User: Here are the two chains I want to understand. The target is a Halobacterial output domain-containing protein from unclassified Halobacteriales, possibly one domain of it: MSQSTTIRMSEFDVEGTEPLSRTIYGAVAEAKGVDPLDLAPLAQVIDCDSLDKFVAQSSDNVTFSIQFEYAGCRVTITETEISIDPKEDS
The starting binder is a nanobody: QVKLEESGGGLVQAGGSLRLSCAASGSISSVSSMGWFRQAPGKEREFVADIFLRGGSPYYADSVKGRFTIYRDNYKNTVYLQMNSLKPEDTAVYYCNAKNYSRGLNYWGQGTQVTVSS

Computed backbone of the complex, before any changes:
């Protein structure tokens, strides 16, 4: 049930400008096994437009790691991948 | 491998409607979402709409909200895009897209032309 997912940016940026919010929604819903409608809006956690622009406009000279918690998962975004790590309750 | 076949494109007057279809076949058990992108001449391919097959939750680009509706047929692994109130700006090649997030898969159709005359 709690399974980490790693998504390579090159696999989703092949043909253009896909919103990262859809990728994050889809990956988190799959990791938790839930309907995306059951997830809180990602916009309550992070500005999706600003995130998309930052990642899309970053040059080869920029390395970054953006981490936030969303829907019980740790989301990590780097220049090369998106990682979804479900958190476990104790 | 997943194979996507689009149909339903054509020429239509501004204000008119079209319905696009995308039939998925092959190793489709792992497809997580299906959707549509479009590319006008001289422009980048842009997102239009998608739907998650687990849960059926559609999402739309702002430019098409209220005019386009994406939905699926559970029996045929087919996704539809109902396009209403068409504008000349909607003229593009429309590409079907299917994804599997846990397997990192991203499949594309060959495209179907939509032309909206003024």
């Amino acid at each position: 049930m709690s399974q980490s997912t790693t998504i390579r940016m090159s696999e989703f940026d092949v043909e253009g400008t896909e919103p990262l919010s859809r990728t994050i929604y889809g990956a988190v819903a799959e990791a938790k096994g839930v309907d995306p409608l059951d997830l809180a809006p990602l916009a309550q956690v992070i500005d999706c437009d600003s995130l998309d622009k930052f990642v899309a406009q970053s040059s080869d000279n920029v390395t970054f790691s953006i981490q936030f918690e969303y829907a019980g998962c740790r989301v990590t975004i780097t220049e090369t991948e998106i990682s979804i790590d479900p958190k476990e309750d104790s | 491998q997943v194979k996507l076949e689009e149909s339903g494109g054509g020429l239509v007057q501004a204000g008119g409607s079209l319905r696009l279809s995308c039939a998925a076949s092959g190793s489709i058990s792992s497809v997580s979402s299906m959707g549509w992108f479009r590319q006008a001449p001289g422009k980048e391919r842009e997102f239009v709409a998608d739907i998650f097959l687990r849960g059926g939750s559609p999402y739309y680009a702002d430019s098409v909200k209220g005019r386009f509706t994406i939905y699926r047929d559970n029996y045929k692994n087919t996704v539809y895009l109902q396009m209403n109130s068409l504008k000349p700006e909607d003229t593009a090649v429309y590409y079907c897209n299917a994804k599997n997030y846990s397997r990192g898969l991203n499949y594309w159709g060959q495209g179907t032309q939509v032309t909206v005359s003024s």
Where does it sit?

Expert: Mostly on target helix residues R22, T23, Y25, G26, A27, E30 and P36, with the loop around F12, T17, E18 and P19 alongside. This is a mixed surface: acidic E11, E18 and E30, basic R22, and greasy or aromatic patches at I7, F12, Y25 and P36. The binder uses all three CDRs plus some framework. In CDR2, D50 forms a salt bridge with target R22, and F52 lies against R22, Y25, G26 and P36. In CDR3, K99 pairs with target E18, Y101 covers a broad patch from I7 to E30, and N106 hydrogen-bonds to the backbone of E11. Residues are numbered sequentially along each chain, not by an antibody scheme. The structures and the binding outcomes here are all computed estimates, and only experiments could confirm them.

User: Start with G55 in CDR2, which sits lightly against target D35. Does the G55->S variant lose affinity for the target?

Expert: Yes, some affinity is predicted to be lost. G55 makes only slight contact with D35, and the serine model settles into no dependable pose, so there are no new contacts to compare. The old contact is too small to explain the drop. The best design so far is still the starting one.

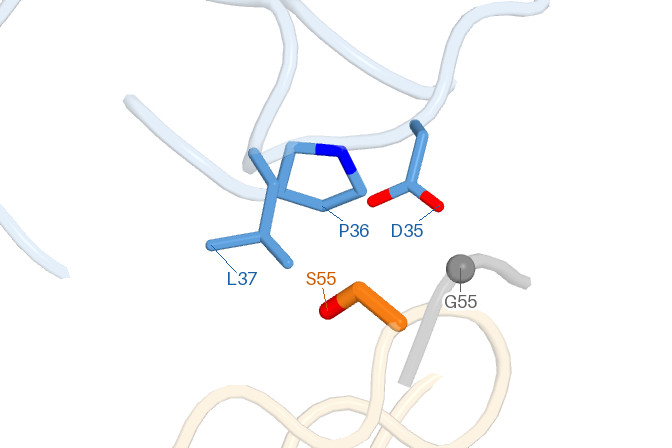
G55->S near target D35, P36 and L37, with the old side chain in gray, the new one in orange and the target's residues in blue. Only one of the repeated predictions is pictured each time, with dashes for its possible hydrogen bonds; the discussion ignores those that don't recur across predictions.

User: Now CDR3, where N106 hydrogen-bonds to the backbone of target E11. Quick sanity check on N106->F: gain, loss, or wash?

Expert: Gain, and a large one by prediction. F106 lies against target I7, E11 and F12, and its own backbone hydrogen-bonds to E11. Elsewhere, D50 gains packing against R22 and R54 reaches V34, while K99 leaves F12 and S102 gives up a side-chain hydrogen bond to E30. The likely reason is that an aromatic ring suits the greasy I7 and F12 better than a small polar amide does. This mutant becomes the best design so far, so F106 is carried forward.

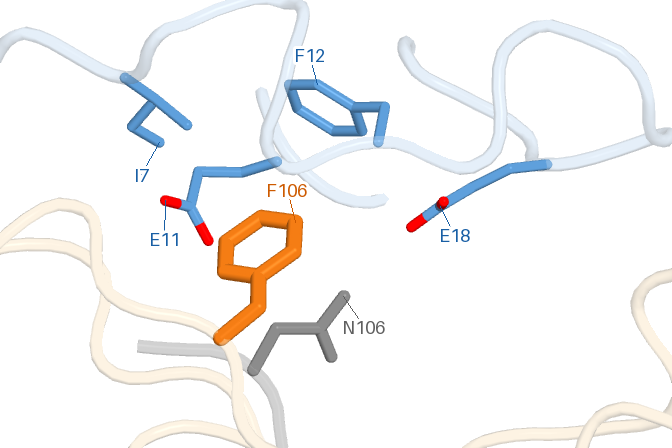
N106->F beside target I7, E11, F12 and E18.

User: With F106 in place, take G55 again, now lightly touching target D35 and L37. Should G55->S be avoided?

Expert: Yes, predicted binding drops, this time by a lot. The serine makes equally slight contact, with D35 and P36, so the contacts don't explain the size of the loss. Perhaps this stretch of CDR2 tolerates glycine, with no side chain, better than serine, but that is only an inference. G55 stays.

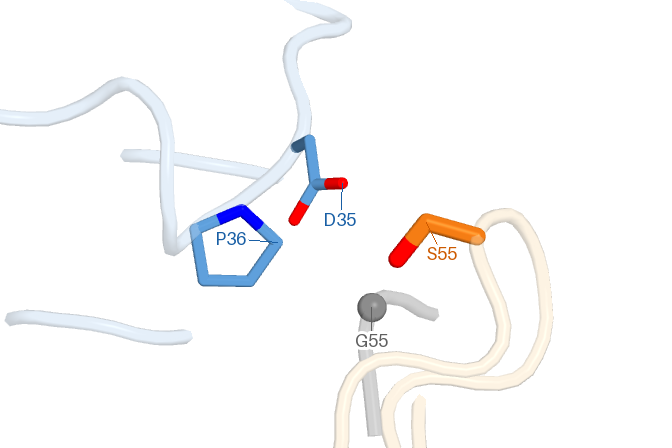
G55->S in the F106 background, near target D35 and P36.

User: Next is Y101 in CDR3, which lies against target T23, G26, A27 and E30. Rank Y101->G against the best design so far: which binds the target more strongly?

Expert: The best design so far is predicted to bind far more strongly. Y101 covers a run of the target's helix, and glycine has no side chain to replace that contact. The glycine model gives no reliable pose, so its contacts can't be read. Losing the large aromatic surface is the probable cause, and Y101 stays.

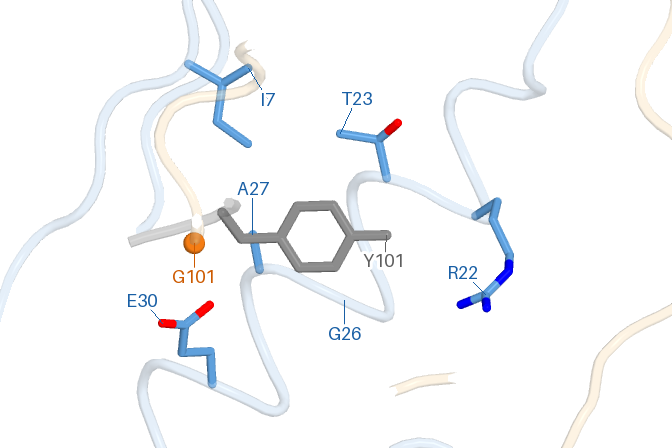
Y101->G near target I7, R22, T23, G26, A27 and E30.

User: F52 in CDR2 rests on target R22, Y25, G26 and P36. We are deciding which designs to keep, so should the F52->Y variant bind the target worse than the best design so far?

Expert: No, about the same, as far as the predictions can tell. Y52 keeps all four of those contacts and adds hydrogen bonds to the side chain of R22 and to the backbones of R22 and G26. Even so, no predicted gain follows. The ring common to both residues may be what matters here, with the extra hydroxyl adding little. With no advantage shown, F52 is kept.

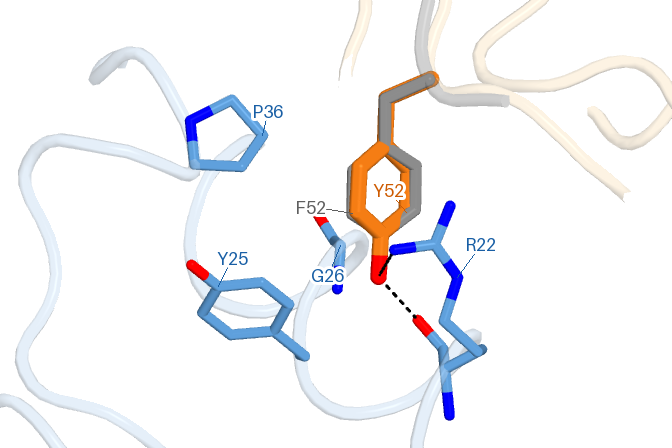
F52->Y against target R22, Y25, G26 and P36.

User: D50, also in CDR2, packs against target R22 and forms a salt bridge with it. Does D50->Q impair binding of this binder to the target?

Expert: Yes, binding is predicted to be badly impaired. Glutamine is polar but uncharged, so it can't form a salt bridge with the positive R22. The mutant also lacks a trustworthy pose, so nothing can be said about contacts it might make instead. Loss of the negative charge is the simplest explanation. D50 stays.

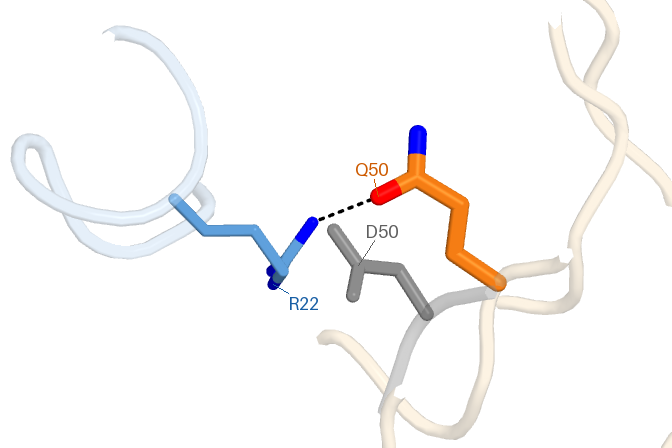
D50->Q facing target R22.

User: Back to position 106, where the phenylalanine touches target I7, E11 and F12. Does the F106->L variant lose affinity for the target?

Expert: Yes, a great deal of affinity is predicted to be lost. L106 keeps only the contact with E11. I7, F12 and the backbone hydrogen bond to E11 all go. Nearby, F47 and K99 pick up contacts with E18 and F12, but D50 now sits close to E18, negative beside negative. Leucine is greasy but not aromatic, and it seems unable to fill the phenylalanine's place. F106 remains.

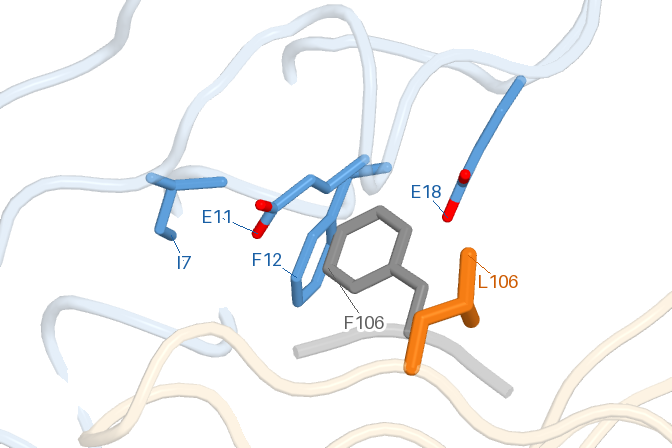
F106->L among target I7, E11, F12 and E18.

User: P58 is in CDR2, just grazing target R22. Quick sanity check on P58->D: gain, loss, or wash?

Expert: Loss, by prediction. An acidic residue near a basic one sounds promising, yet D58 only grazes R22 as the proline did. The neighboring S57 does gain a hydrogen bond to R22, which doesn't rescue the result. The contacts don't account for the loss. One possibility is that proline's rigid ring helps hold the loop in shape. P58 stays.

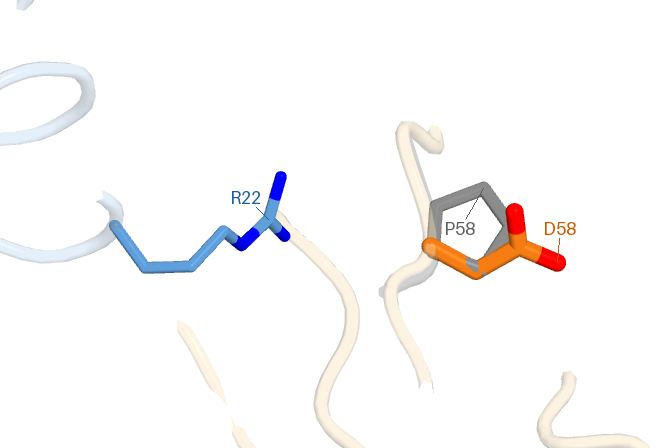
P58->D near target R22.

User: R54 in CDR2 hydrogen-bonds to the backbone of target G33 and packs against V34 and D35. Should R54->G be avoided?

Expert: Yes, predicted binding drops. Glycine leaves only faint contact with D35 and P36, and the hydrogen bond to G33 disappears. D50 also loses its packing against R22, and S57 a backbone hydrogen bond to the same residue. The plain reading is that this position needs a side chain to cover the target, and glycine has none. R54 is kept.

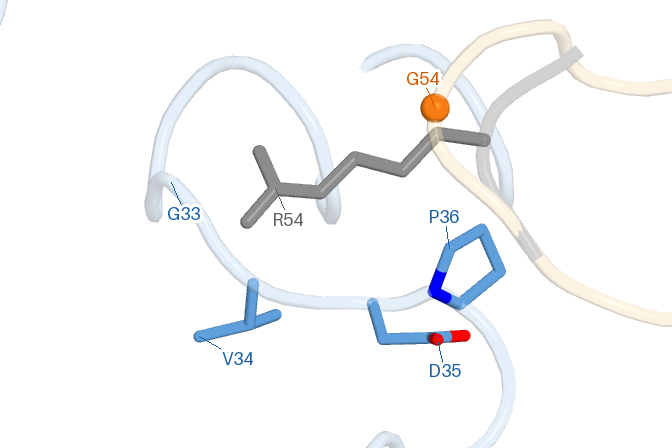
R54->G near target G33, V34, D35 and P36.

User: G104 in CDR3 comes close to target T6, I7 and E11 without much contact. Rank G104->L against the best design so far: which binds the target more strongly?

Expert: The best design so far is predicted to be much the stronger. The leucine model reaches no believable pose, so its contacts can't be compared. Glycine itself contributes little direct contact, so the loss probably reflects the bulk of a side chain where there was none. G104 stays.

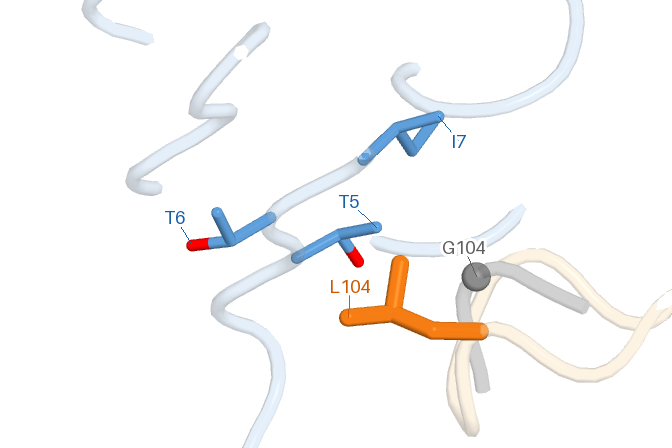
G104->L near target T5, T6 and I7.

User: Return to R54, with its hydrogen bond to the G33 backbone and its contacts with V34 and D35. We are deciding which designs to keep, so should the R54->L variant bind the target worse than the best design so far?

Expert: Yes, it is expected to bind worse. L54 only brushes target P36, and the arginine's contacts with G33, V34 and D35 are gone. Leucine can't hydrogen-bond through its side chain, and here its greasy surface finds little to cover. The arginine design remains the one to beat.

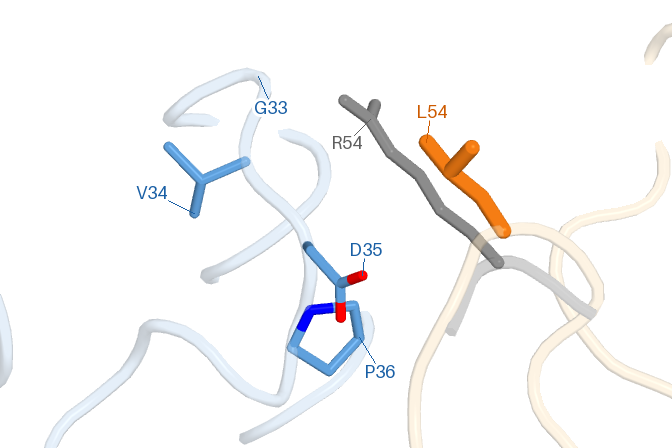
R54->L near target G33, V34, D35 and P36.

User: At position 106, F106 lies on target I7, E11 and F12, with a backbone hydrogen bond to E11. Does F106->W impair binding of this binder to the target?

Expert: No, predicted binding is left about where it was. W106 keeps all of those contacts and adds T23, a side-chain hydrogen bond to the backbone of E11 and another to E18. The longer contact list brings no clear predicted benefit. Both side chains are large and aromatic, which may be what this pocket asks for. F106 is retained.

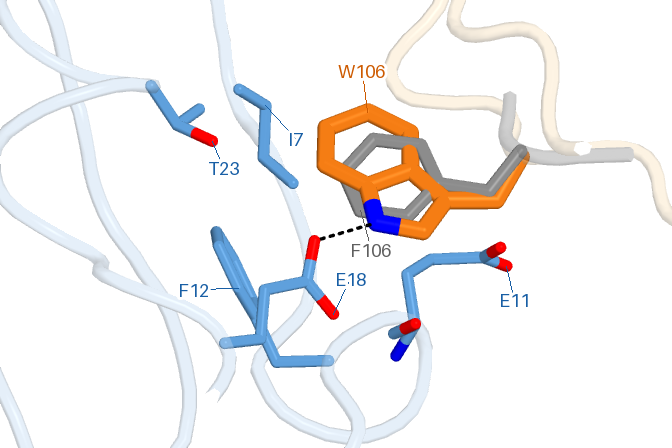
F106->W among target I7, E11, F12, E18 and T23.

User: Try G104 once more, the CDR3 glycine near target T6, I7 and E11. Does the G104->H variant lose affinity for the target?

Expert: Yes, affinity is predicted to fall. H104 touches T6 and E11 only lightly, while contacts around it shift. F106 comes away from I7, D50 loses its packing against R22 and moves close to the like-charged E18, and R54 loses its hydrogen bond to G33. S32 and F47 gain contacts with E30 and E18, without making up the difference. Added bulk at this glycine may be displacing its neighbors. G104 stays.

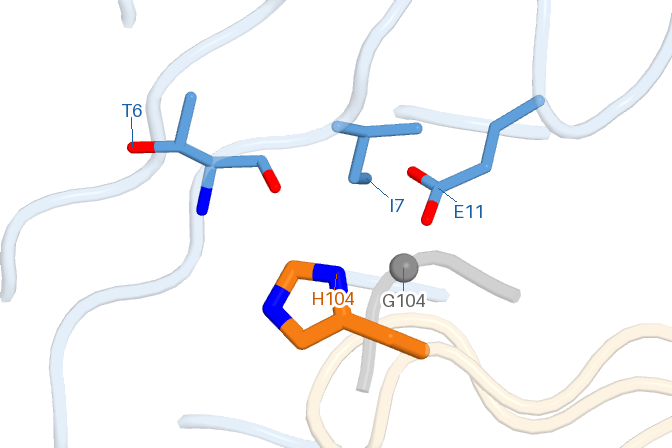
G104->H near target T6, I7 and E11.

User: P58 again, the CDR2 proline that grazes target R22. Quick sanity check on P58->T: gain, loss, or wash?

Expert: Loss, and a large one by prediction. T58 has no lasting contact with the target, but the proline had little to lose. R54 gains packing against G33, and S102 loses a backbone hydrogen bond to E30. These changes don't clearly explain so large a drop. As with aspartate, the lost rigidity of proline is a possible cause. P58 stays.

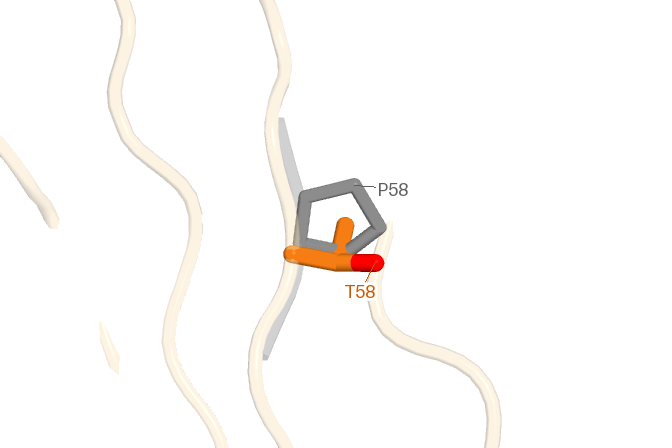
P58->T, with the old binder laid onto the new pose and no target residue close enough to be drawn.

User: K99 in CDR3 forms a salt bridge with target E18. Should K99->S be avoided?

Expert: Yes, predicted binding drops sharply. Serine is short and uncharged, so it can't replace the positive partner that E18 has in K99. The mutant settles into no dependable pose, which leaves its own contacts unknown. The lost charge pairing is the likeliest reason, though serine is also much smaller. K99 stays.

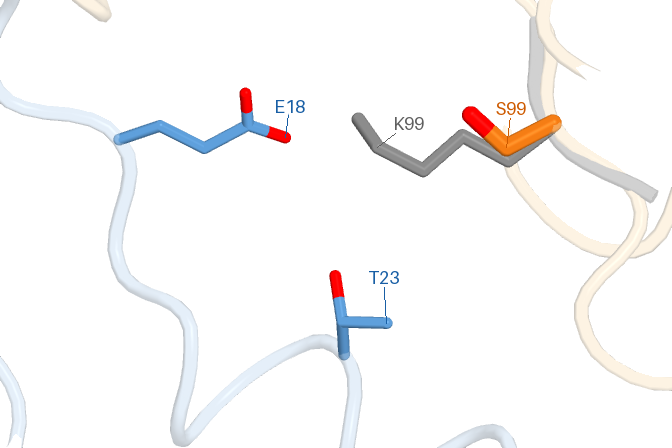
K99->S near target E18 and T23, with the variant laid onto the earlier design's pose.

User: One more at 106, where the phenylalanine meets target I7, E11 and F12. Rank F106->V against the best design so far: which binds the target more strongly?

Expert: The best design so far is predicted to bind more strongly. V106 keeps F12 but loses I7, E11 and the backbone hydrogen bond. F47 gains contacts with T17 and E18, while D50 loses its packing against R22 and ends up near the like-charged E18. Valine is greasy but small and not aromatic, so it probably covers too little. F106 holds its place.

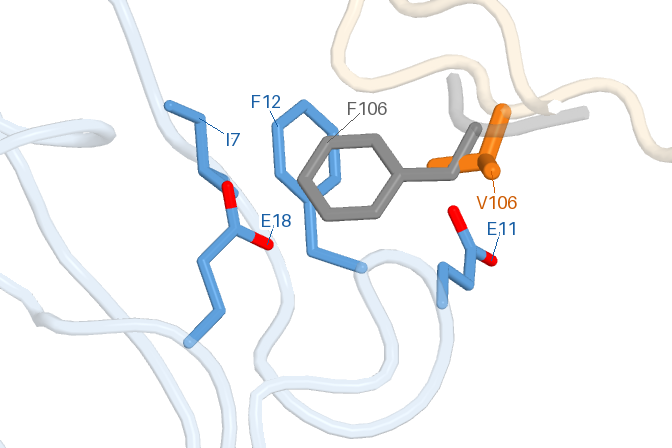
F106->V among target I7, E11, F12 and E18.

User: And methionine there, a longer and more flexible side chain against the same target residues, I7, E11 and F12? We are deciding which designs to keep, so should the F106->M variant bind the target worse than the best design so far?

Expert: Yes, much worse by prediction. M106 touches F12 but not I7 or E11, and the backbone hydrogen bond to E11 is gone. F47 and K99 gain contacts with E18 and F12, F37 loses its contact with E18, and D50 again sits near E18's like charge. Length and greasiness don't seem to replace an aromatic ring. F106 stays.

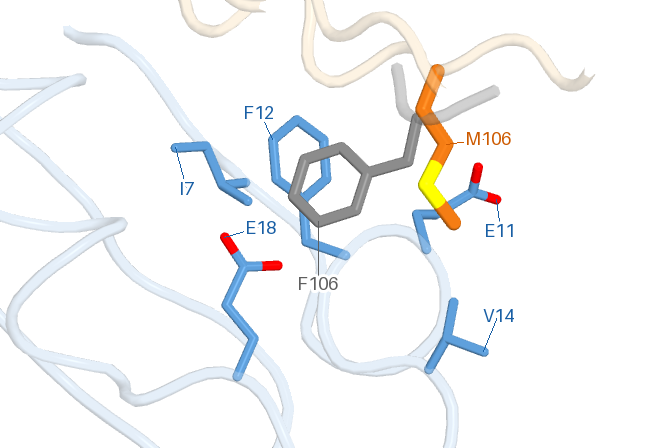
F106->M among target I7, E11, F12, V14 and E18.

User: R54 again, the CDR2 arginine at target G33, V34 and D35. Does R54->W impair binding of this binder to the target?

Expert: No, it is predicted to improve binding, by a plain margin. W54 trades the arginine's contacts for packing against G26, A29, E30 and P36, plus a side-chain hydrogen bond to the backbone of V34. G56 gains a backbone hydrogen bond to D35, and S102 loses one to E30. The broad aromatic surface probably covers this part of the target better than arginine does. This mutant is the new best design so far, carrying both F106 and W54.

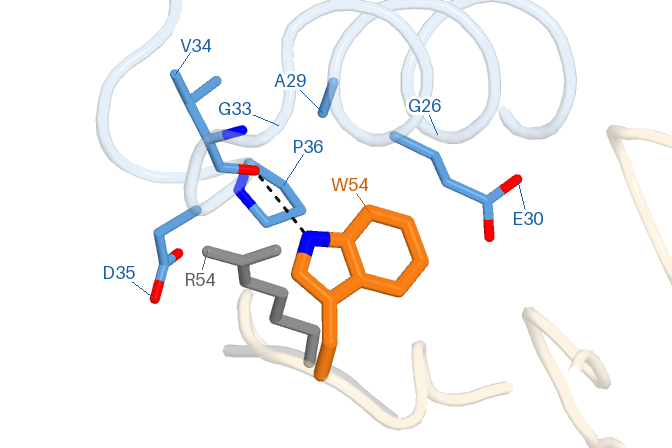
R54->W near target G26, A29, E30, G33, V34, D35 and P36.

User: With W54 and F106 both in place, consider D50, which packs against target R22 and forms a salt bridge with it. Does the D50->N variant lose affinity for the target?

Expert: Yes, a large predicted loss. Asparagine is close to aspartate in size but has no charge, so the salt bridge with R22 can't form. No reliable pose emerges, so other contacts can't be judged. Because size barely changes, this variant points to the negative charge more directly than glutamine does. D50 stays.

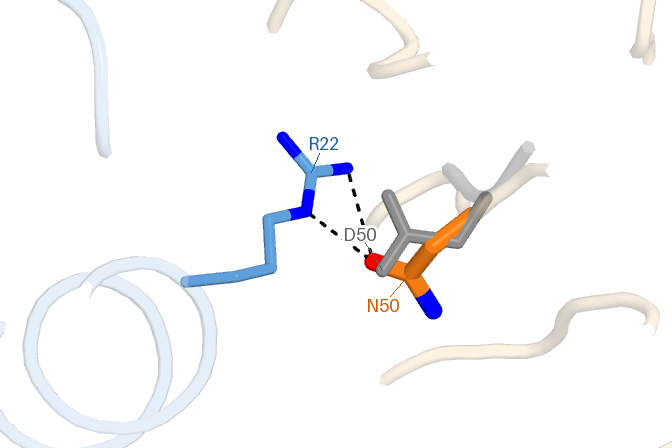
D50->N facing target R22.

User: So which design comes out on top?

Expert: The starting nanobody with N106->F/R54->W, predicted to bind far better than the start, with a confident modelled interface: QVKLEESGGGLVQAGGSLRLSCAASGSISSVSSMGWFRQAPGKEREFVADIFLWGGSPYYADSVKGRFTIYRDNYKNTVYLQMNSLKPEDTAVYYCNAKNYSRGLFYWGQGTQVTVSS

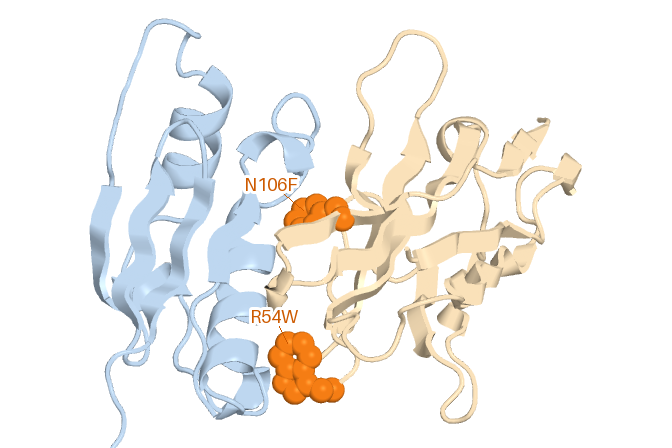
The whole final complex, with the target in pale blue, the binder in pale orange and the side chains that differ from the start as orange spheres.

User: What does this target want from a binder, then?

Expert: The predictions favor aromatic surface in a few places and matched charge in two. At 106, a large aromatic ring should meet target I7, E11 and F12. Phenylalanine and tryptophan look equivalent, while leucine, valine and methionine all fall short. At 54, tryptophan beats arginine, which in turn beats glycine and leucine, so greasiness alone isn't enough. F52 can be swapped for tyrosine without a predicted change, and Y101 shouldn't be cut back to glycine.

For charge, position 50 needs a negative side chain facing target R22, since both neutral amides fail badly. Position 99 favors a positive one facing E18, though only serine has been tried there. Leave G55, P58 and G104 alone: each replacement is predicted to hurt, for reasons the contacts don't fully show.

Finally, don't rank designs by counting contacts. F52->Y and F106->W both add hydrogen bonds without a predicted gain.